Designing a small helical binder for a bacterial transposase-family protein

We start with a helical minibinder of 63 residues, which lays its first and fourth helices against a largely helical surface, with a little help from its second. That surface belongs to our target, a bacterial transposase IS116/IS110/IS902 C-terminal domain-containing protein. Every structure and effect here is a model's prediction, untested by experiment.

The target: MQAMSDLVARRNQLLVMQTMEKNRLQILPKELVMTIKPILTVFKNQITKIENKIVALIESCPDYQAKNCILQSMKGIGKIASASIISNLPELGYMTKKQASALVGVAPMNRESGRYKGLRKIQGGRHQVRTVLYMAMMSAIQSNPVFKETYQRLVAAGKPKKVAIIACIRKMVVILNSMLRDGVMWEAPKATN

The starting design: MIERYSKDMNEDNLRFLIRFLGRDFVERVFAAADAEGVPPTRESLRRFFRQRGMLILFEILYD

Folding the sequences together gives this model.
Amino acid sequence: MQAMSDLVARRNQLLVMQTMEKNRLQILPKELVMTIKPILTVFKNQITKIENKIVALIESCPDYQAKNCILQSMKGIGKIASASIISNLPELGYMTKKQASALVGVAPMNRESGRYKGLRKIQGGRHQVRTVLYMAMMSAIQSNPVFKETYQRLVAAGKPKKVAIIACIRKMVVILNSMLRDGVMWEAPKATN
Amino acid sequence: MIERYSKDMNEDNLRFLIRFLGRDFVERVFAAADAEGVPPTRESLRRFFRQRGMLILFEILYD
């Protein structure tokens, strides 16, 4: 749980650093390019090592392996998105439909003028969970026709894009929760070809 | 870092994304744009977000 979450977070950090260094290749003088290439090799190697550790951790735990298979069956969910969901949302598969739908809700936290500061909750985990779900949805919209069409339909109907993306994420979470609860793979729409 | 790229931002949508994803996350995205030398222009920002698979985030921010 914590070990997988740490591995996923570290991988994401290294990817950001790698991207920053790759972009410097476009602006540095050619005689300085050699200072960047060894650094890119270190990032590549470290990212690969972390990915191998994530895979090994999933394979060593029957529960993780089972969840991973089910989660990745949804088109658009890759192994890193799956690992992120497993580590940051361990309650997925054990929630009611209402709880799963509410997990994503950006129901306004009470206005700052509420009658108290608000009860302390695990706030850091809340943003981390929403970030994981948001990034998973970004991948799914690009490659999964169900979510792509849902998003496009809502926007075409006049919904603000921020409302449309939340509706898609809510739909994804409810479906993923159901799949994990029932132990079933995602069923893709039939294709004529 | 958000301020460097704030021209033409939808302020309500920025507040929404900060509330939803956390200010630290949004700041890190724009810190990455700054570190990569992305100009504060719509076309350059759109390309930057698209390359990272975050085009919808761009569309919300600059709606």

The middle of the interface is mostly hydrophobic. The binder's Phe16, Phe20 and Leu21 cover a target patch that includes Val106, Tyr134 and Ile166. Its Phe25 and Met54 meet target Met135, and its Ile56 rests against target Met138, Ile141 and Tyr151. On the polar side, binder Asn13 hydrogen-bonds to target Lys162, and binder Glu59 forms a salt bridge with target Lys161. All edits are to the binder, and we compare each variant with the best design so far, the reference.

Our first variant has histidine in place of Asn13 and isoleucine in place of both Phe16 and Leu21. In silico, this should lower affinity. The original residues supply a hydrogen bond to target Lys162 and much of the central packing, and the variant cannot be placed reliably on the target. We cannot single out any one edit as the cause.

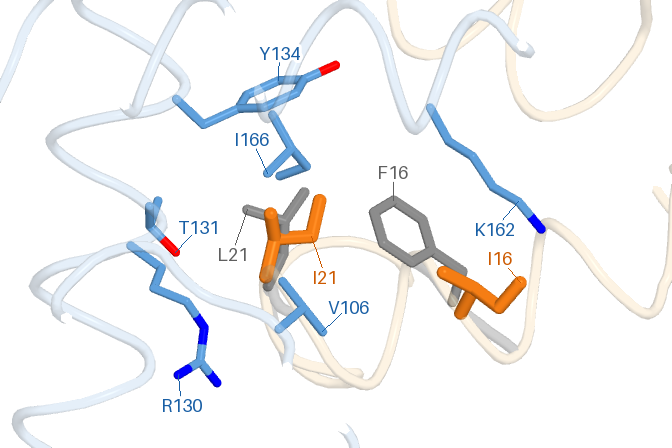
Isoleucine in place of Leu21 and Phe16, overlaid on the reference pose near target Tyr134 and Ile166, with old side chains gray, new ones orange and target residues blue. Dashes in these pictures mark polar contacts in a single prediction; some don't hold up in repeat predictions, and the text doesn't count them.

Next comes tyrosine in place of Ile18. Of the reference and this variant, neither is predicted to be the better binder. Both side chains only graze target His127, so we keep isoleucine.

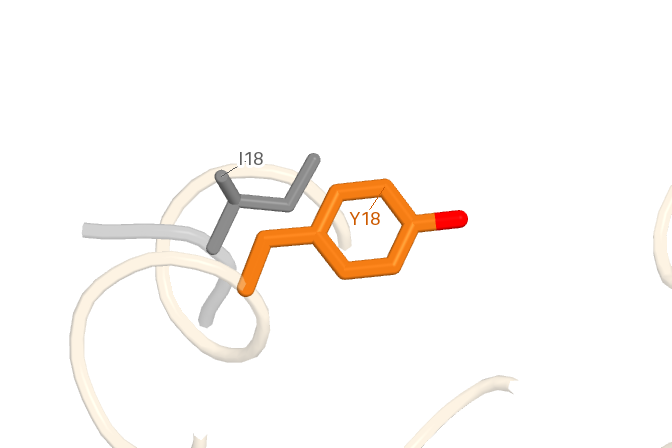
Tyrosine in place of Ile18, with no target residue near enough to draw.

For arginine in place of Phe20, the computed call on binding is unfavorable. The phenylalanine nestles among target Val106, Arg130, Tyr134, Ile166 and Ile169, whereas the variant has no dependable pose. A positive charge probably fits poorly in a greasy site that already has an arginine beside it.

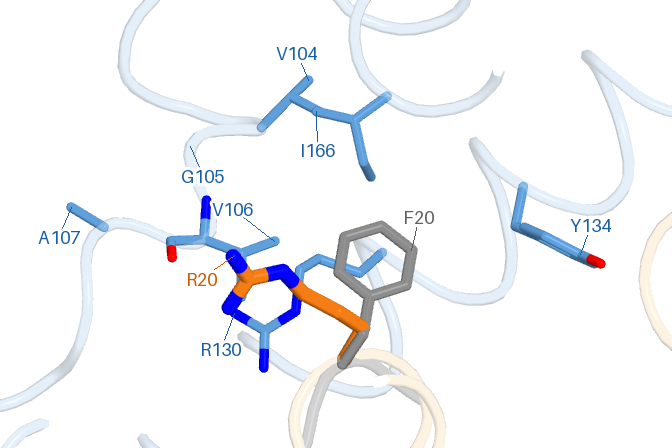
Arginine in place of Phe20, overlaid on the reference pose by target Val106, Arg130, Tyr134 and Ile166.

What lysine in place of Arg52 produces, in the model, is essentially unaltered binding. Neither side chain holds on to the target. Elsewhere, binder Ile60 and Asp63 gain contacts with target Ile165 and Lys161 respectively, while binder Glu59 loses its salt bridge. The reference stands.

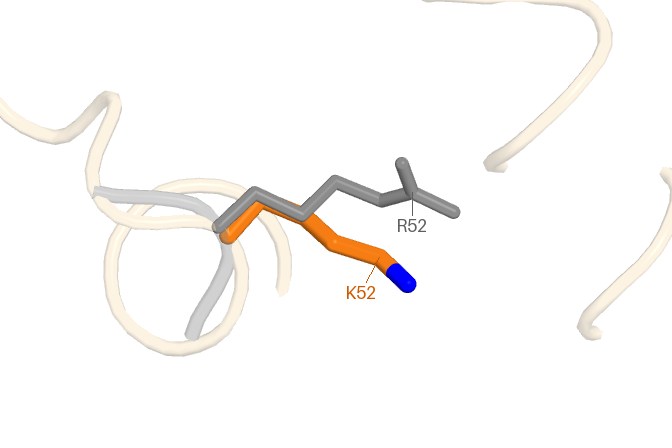
Lysine in place of Arg52, with the old binder overlaid on the new pose.

With histidine in place of Glu36, predicted affinity turns out about the same. This second-helix position makes no lasting target contact either way. Binder Asp63 picks up target Lys161 and binder Leu21 lets go of target Thr131, with no net benefit, so glutamate stays.

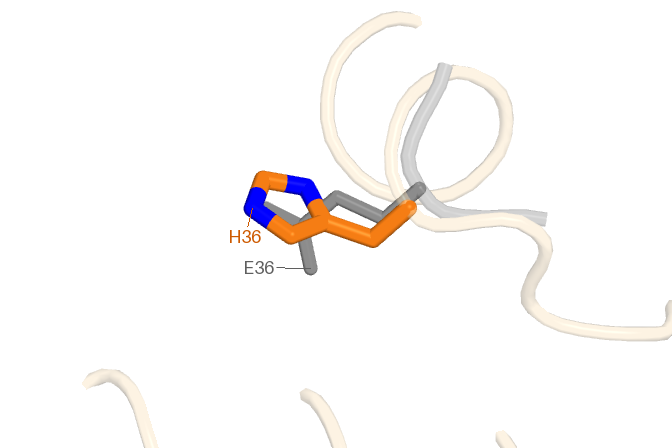
Histidine in place of Glu36, with the old binder overlaid on the new pose.

Now take glutamine in place of Leu21, which by calculation should lower affinity. Leucine lies against target Thr131 and Tyr134, and with glutamine the binder's placement becomes uncertain. An amide is presumably a poor substitute for leucine's compact nonpolar surface.

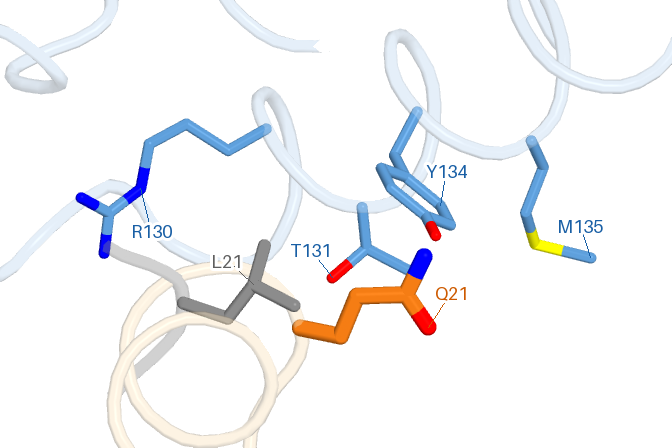
Glutamine in place of Leu21, beside target Arg130, Thr131, Tyr134 and Met135.

Then we put lysine in place of Glu59. Of the two designs, the better predicted binder is the reference. Glutamate pairs with target Lys161, and reversing the charge leaves no convincing pose. We have already seen that salt bridge vanish at no net cost, so repulsion between the lysines may be the greater problem.

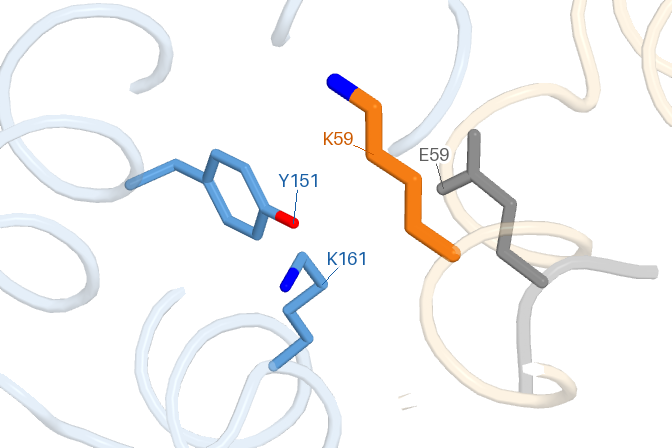
Lysine in place of Glu59, beside target Tyr151 and Lys161.

For tyrosine in place of Leu17, the computed call is strongly favorable. Leucine makes no sustained contact, but tyrosine both packs against target Tyr134 and hydrogen-bonds to it. A long aromatic side chain tipped with a hydroxyl seems well suited to spanning this gap. Although binder Glu59 loses its packing against target Lys161, this variant becomes the reference.

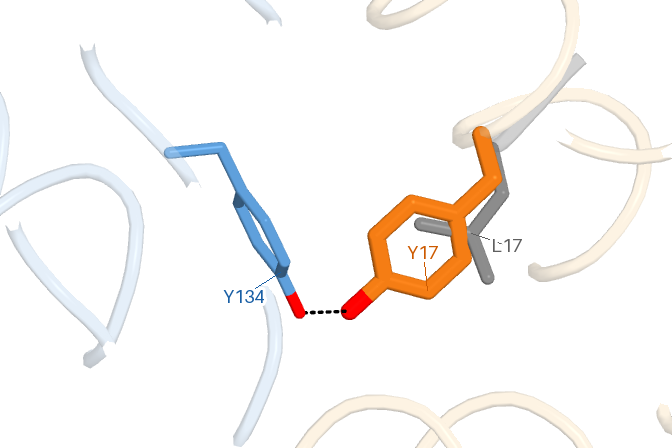
Tyrosine in place of Leu17, beside target Tyr134.

What arginine in place of Tyr17 produces is much weaker predicted binding. The tyrosine's partnership with target Tyr134 is gone, and no reliable pose emerges. Length and hydrogen-bonding ability alone are apparently insufficient, at least in a flexible, charged side chain.

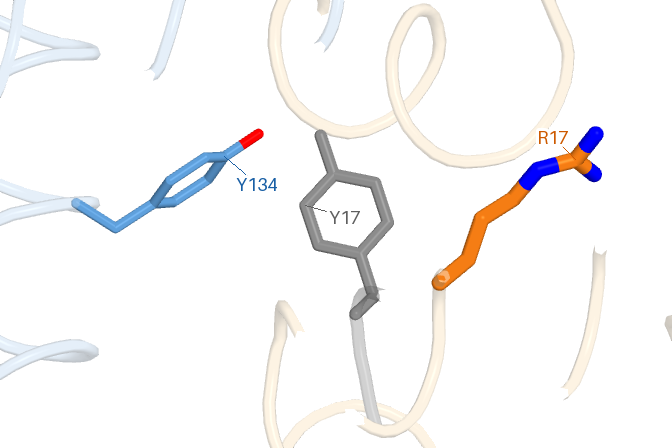
Arginine in place of Tyr17, overlaid on the reference pose by target Tyr134.

With isoleucine in place of Tyr17, modelled affinity turns out far lower. Like the original leucine, isoleucine fails to engage target Tyr134. New packing by binder Ala35 on target Lys22, and binder Glu59 on target Lys161, does not compensate. We keep tyrosine.

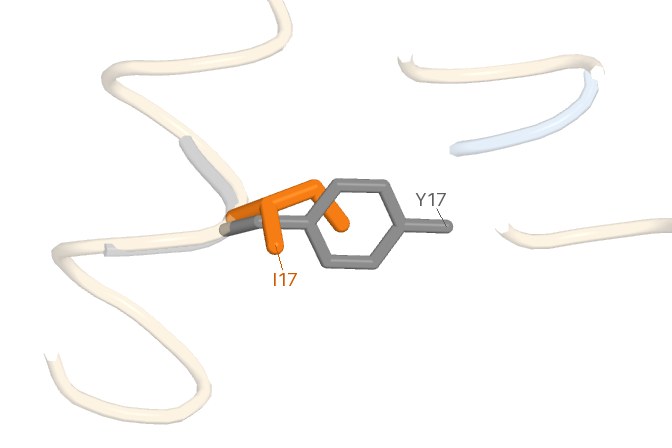
Isoleucine in place of Tyr17, with the old binder overlaid on the new pose.

In silico, phenylalanine in place of Leu21 should lower affinity. In the current reference, leucine touches target Arg130, Thr131 and Tyr134, with a backbone hydrogen bond to Thr131. Phenylalanine reaches target Met135 but gives up Arg130 and that bond. The pose shifts, and binder Phe20 loses target Ile169. This suggests that shape matters here as well as hydrophobicity.

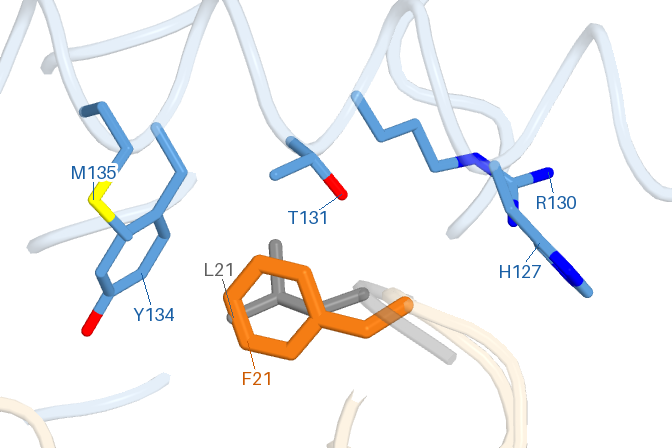
Phenylalanine in place of Leu21, among target Arg130, Thr131, Tyr134 and Met135.

The next variant combines glutamate in place of Arg19, isoleucine in place of Val26 and glutamine in place of Arg28. Between it and the reference, the better predicted binder is the variant, and all three edits carry forward. The contacts do not explain why: binder position 19 keeps its backbone hydrogen bonds to target His127 and Arg130, and the other two have no stable contacts before or after. Less positive charge might suit a site lined with lysines and arginines, but no single edit can take the credit.

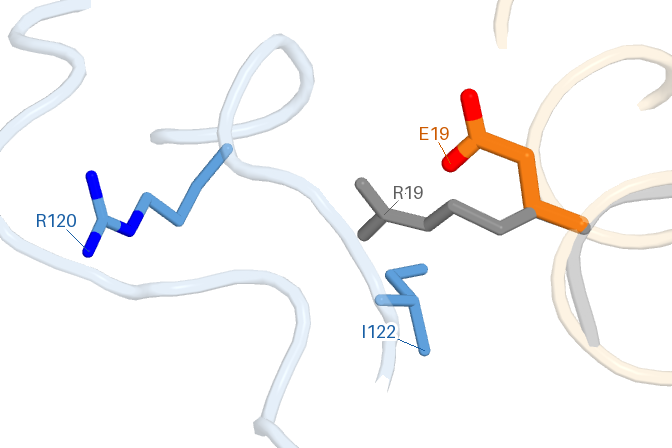
Glutamate in place of Arg19 near target Arg120 and Ile122, with the old binder overlaid on the new pose.

For methionine in place of Ile56, the model's call is unfavorable. Methionine retains target Met138, Ile141 and Tyr151 and even adds Ile165, while binder Glu59 loses its salt bridge. That loss may contribute, as may methionine's greater flexibility, though the contacts do not settle it.

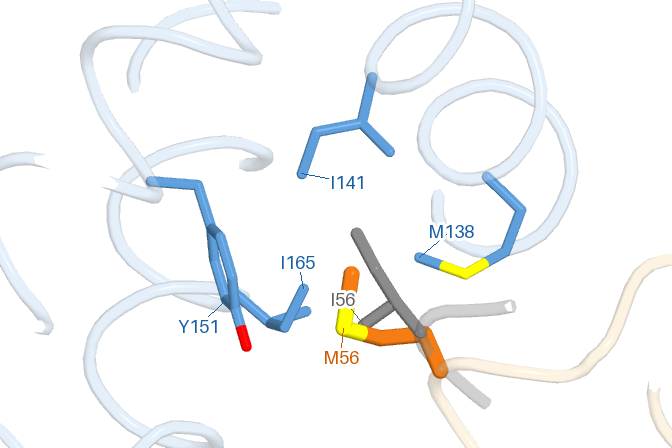
Methionine in place of Ile56, among target Met138, Ile141, Tyr151 and Ile165.

What asparagine in place of Asp34 produces is much tighter predicted binding. Aspartate has no regular partner on the target, whereas asparagine hydrogen-bonds to target Asn23 and Gln26 and rests against Asn23. Binder Ala31 and Ala35 also gain backbone hydrogen bonds to that same Asn23. An amide can donate hydrogen bonds as well as accept them, which plausibly lets the second helix settle onto this polar patch. This is our new reference.

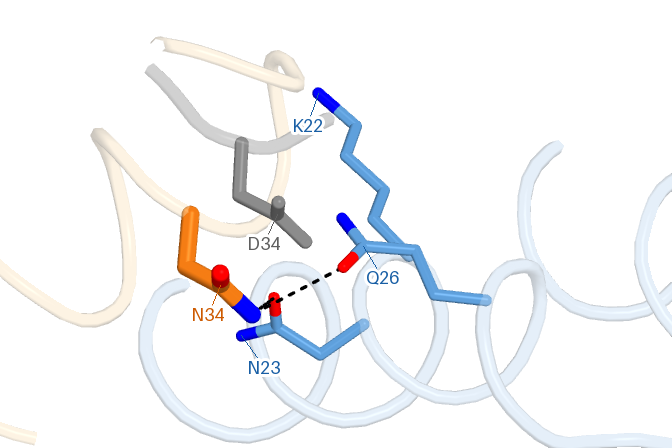
Asparagine in place of Asp34, beside target Lys22, Asn23 and Gln26.

With methionine in place of Gln28, computed affinity turns out far lower. By now the glutamine has found partners, touching target Val16 and hydrogen-bonding to target Thr19. Methionine touches both but loses the hydrogen bond, a likely cause of the drop. Binder Leu21 also slips off target Arg130. Glutamine stays.

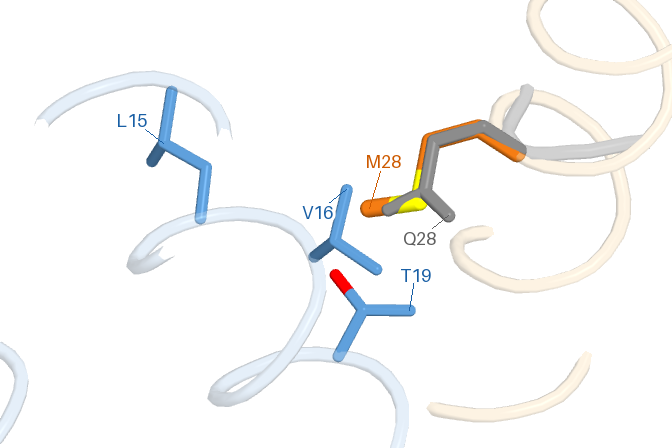
Methionine in place of Gln28, beside target Leu15, Val16 and Thr19.

By calculation, methionine in place of Leu57 should leave affinity about where it is. Leucine now only brushes target Tyr134, and methionine lies more fully against it, but binder Ile56 loses target Met138. The two effects may cancel, and we keep leucine.

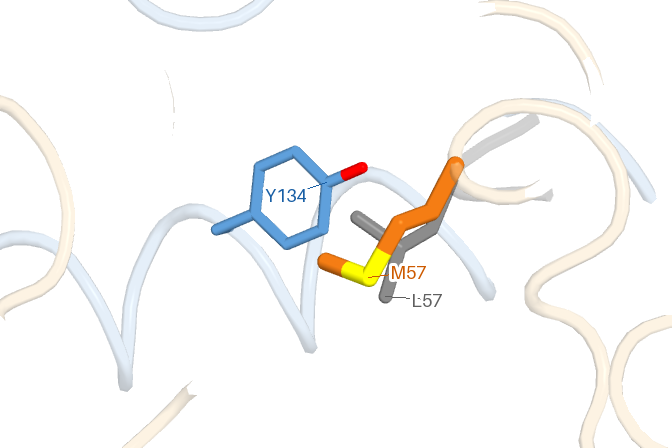
Methionine in place of Leu57, beside target Tyr134.

Consider serine in place of Asp12. Of this variant and the reference, neither is expected to bind better. Serine turns a glancing contact with target Lys162 into a hydrogen bond, but removes a negative charge near that lysine, perhaps an even trade. Aspartate remains.

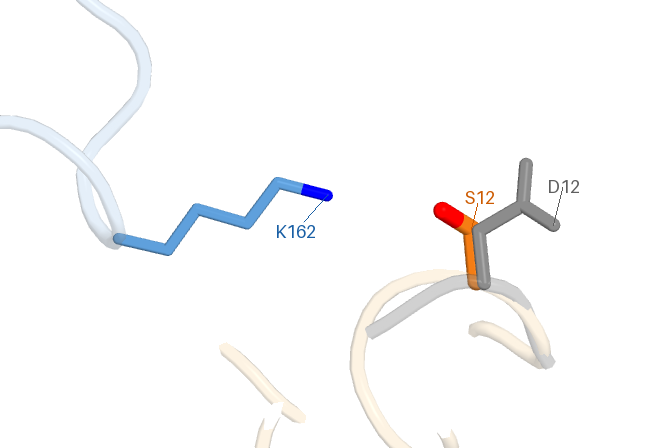
Serine in place of Asp12, beside target Lys162.

For proline in place of Arg50, the computed call is strongly unfavorable. Neither residue keeps contact with the target, so the interface offers no direct explanation. Proline lacks the backbone hydrogen that a helix relies on, and it probably disturbs the binder's third helix.

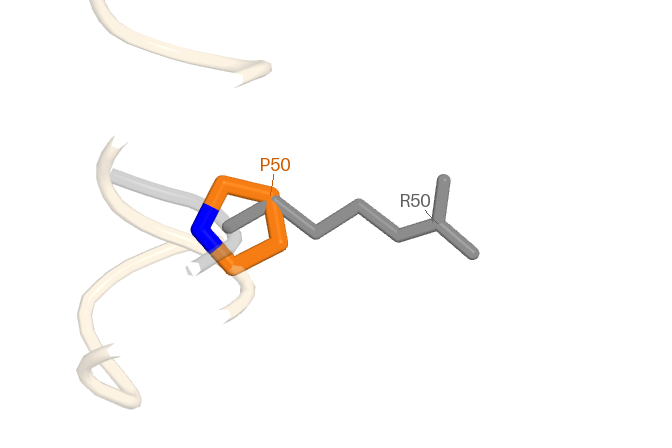
Proline in place of Arg50, with no target residue near enough to draw.

The best design overall therefore carries Tyr17, Glu19, Ile26, Gln28 and Asn34. It is predicted to bind far better than the starting design, and its interface is modelled with confidence.

Its sequence: MIERYSKDMNEDNLRFYIEFLGRDFIEQVFAAANAEGVPPTRESLRRFFRQRGMLILFEILYD

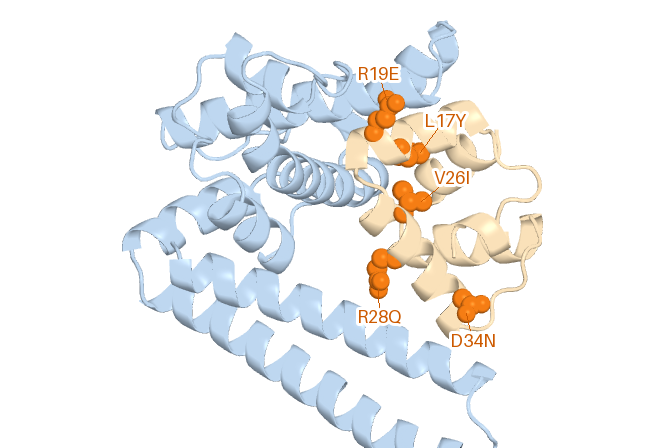
The final complex, with the target pale blue, the binder pale orange and side chains that differ from the start as orange spheres.

So what does this target want? The predictions favor a hydrophobic center with phenylalanine at binder position 20, leucine at 21 and isoleucine at 56, accompanied by Phe16, Phe25, Met54 and Ile60, whose individual contributions we have not isolated. They strongly favor tyrosine at binder position 17, reaching target Tyr134, and neutral amides at 28 and 34, meeting target Thr19, Asn23 and Gln26. Opposite target Lys161, they prefer glutamate to lysine at binder position 59. They argue against positive charges at binder positions 17, 20 and 59, against a polar or bulkier side chain at 21, against methionine at 28 or 56, and against proline within the third helix, even where it makes no contact with the target.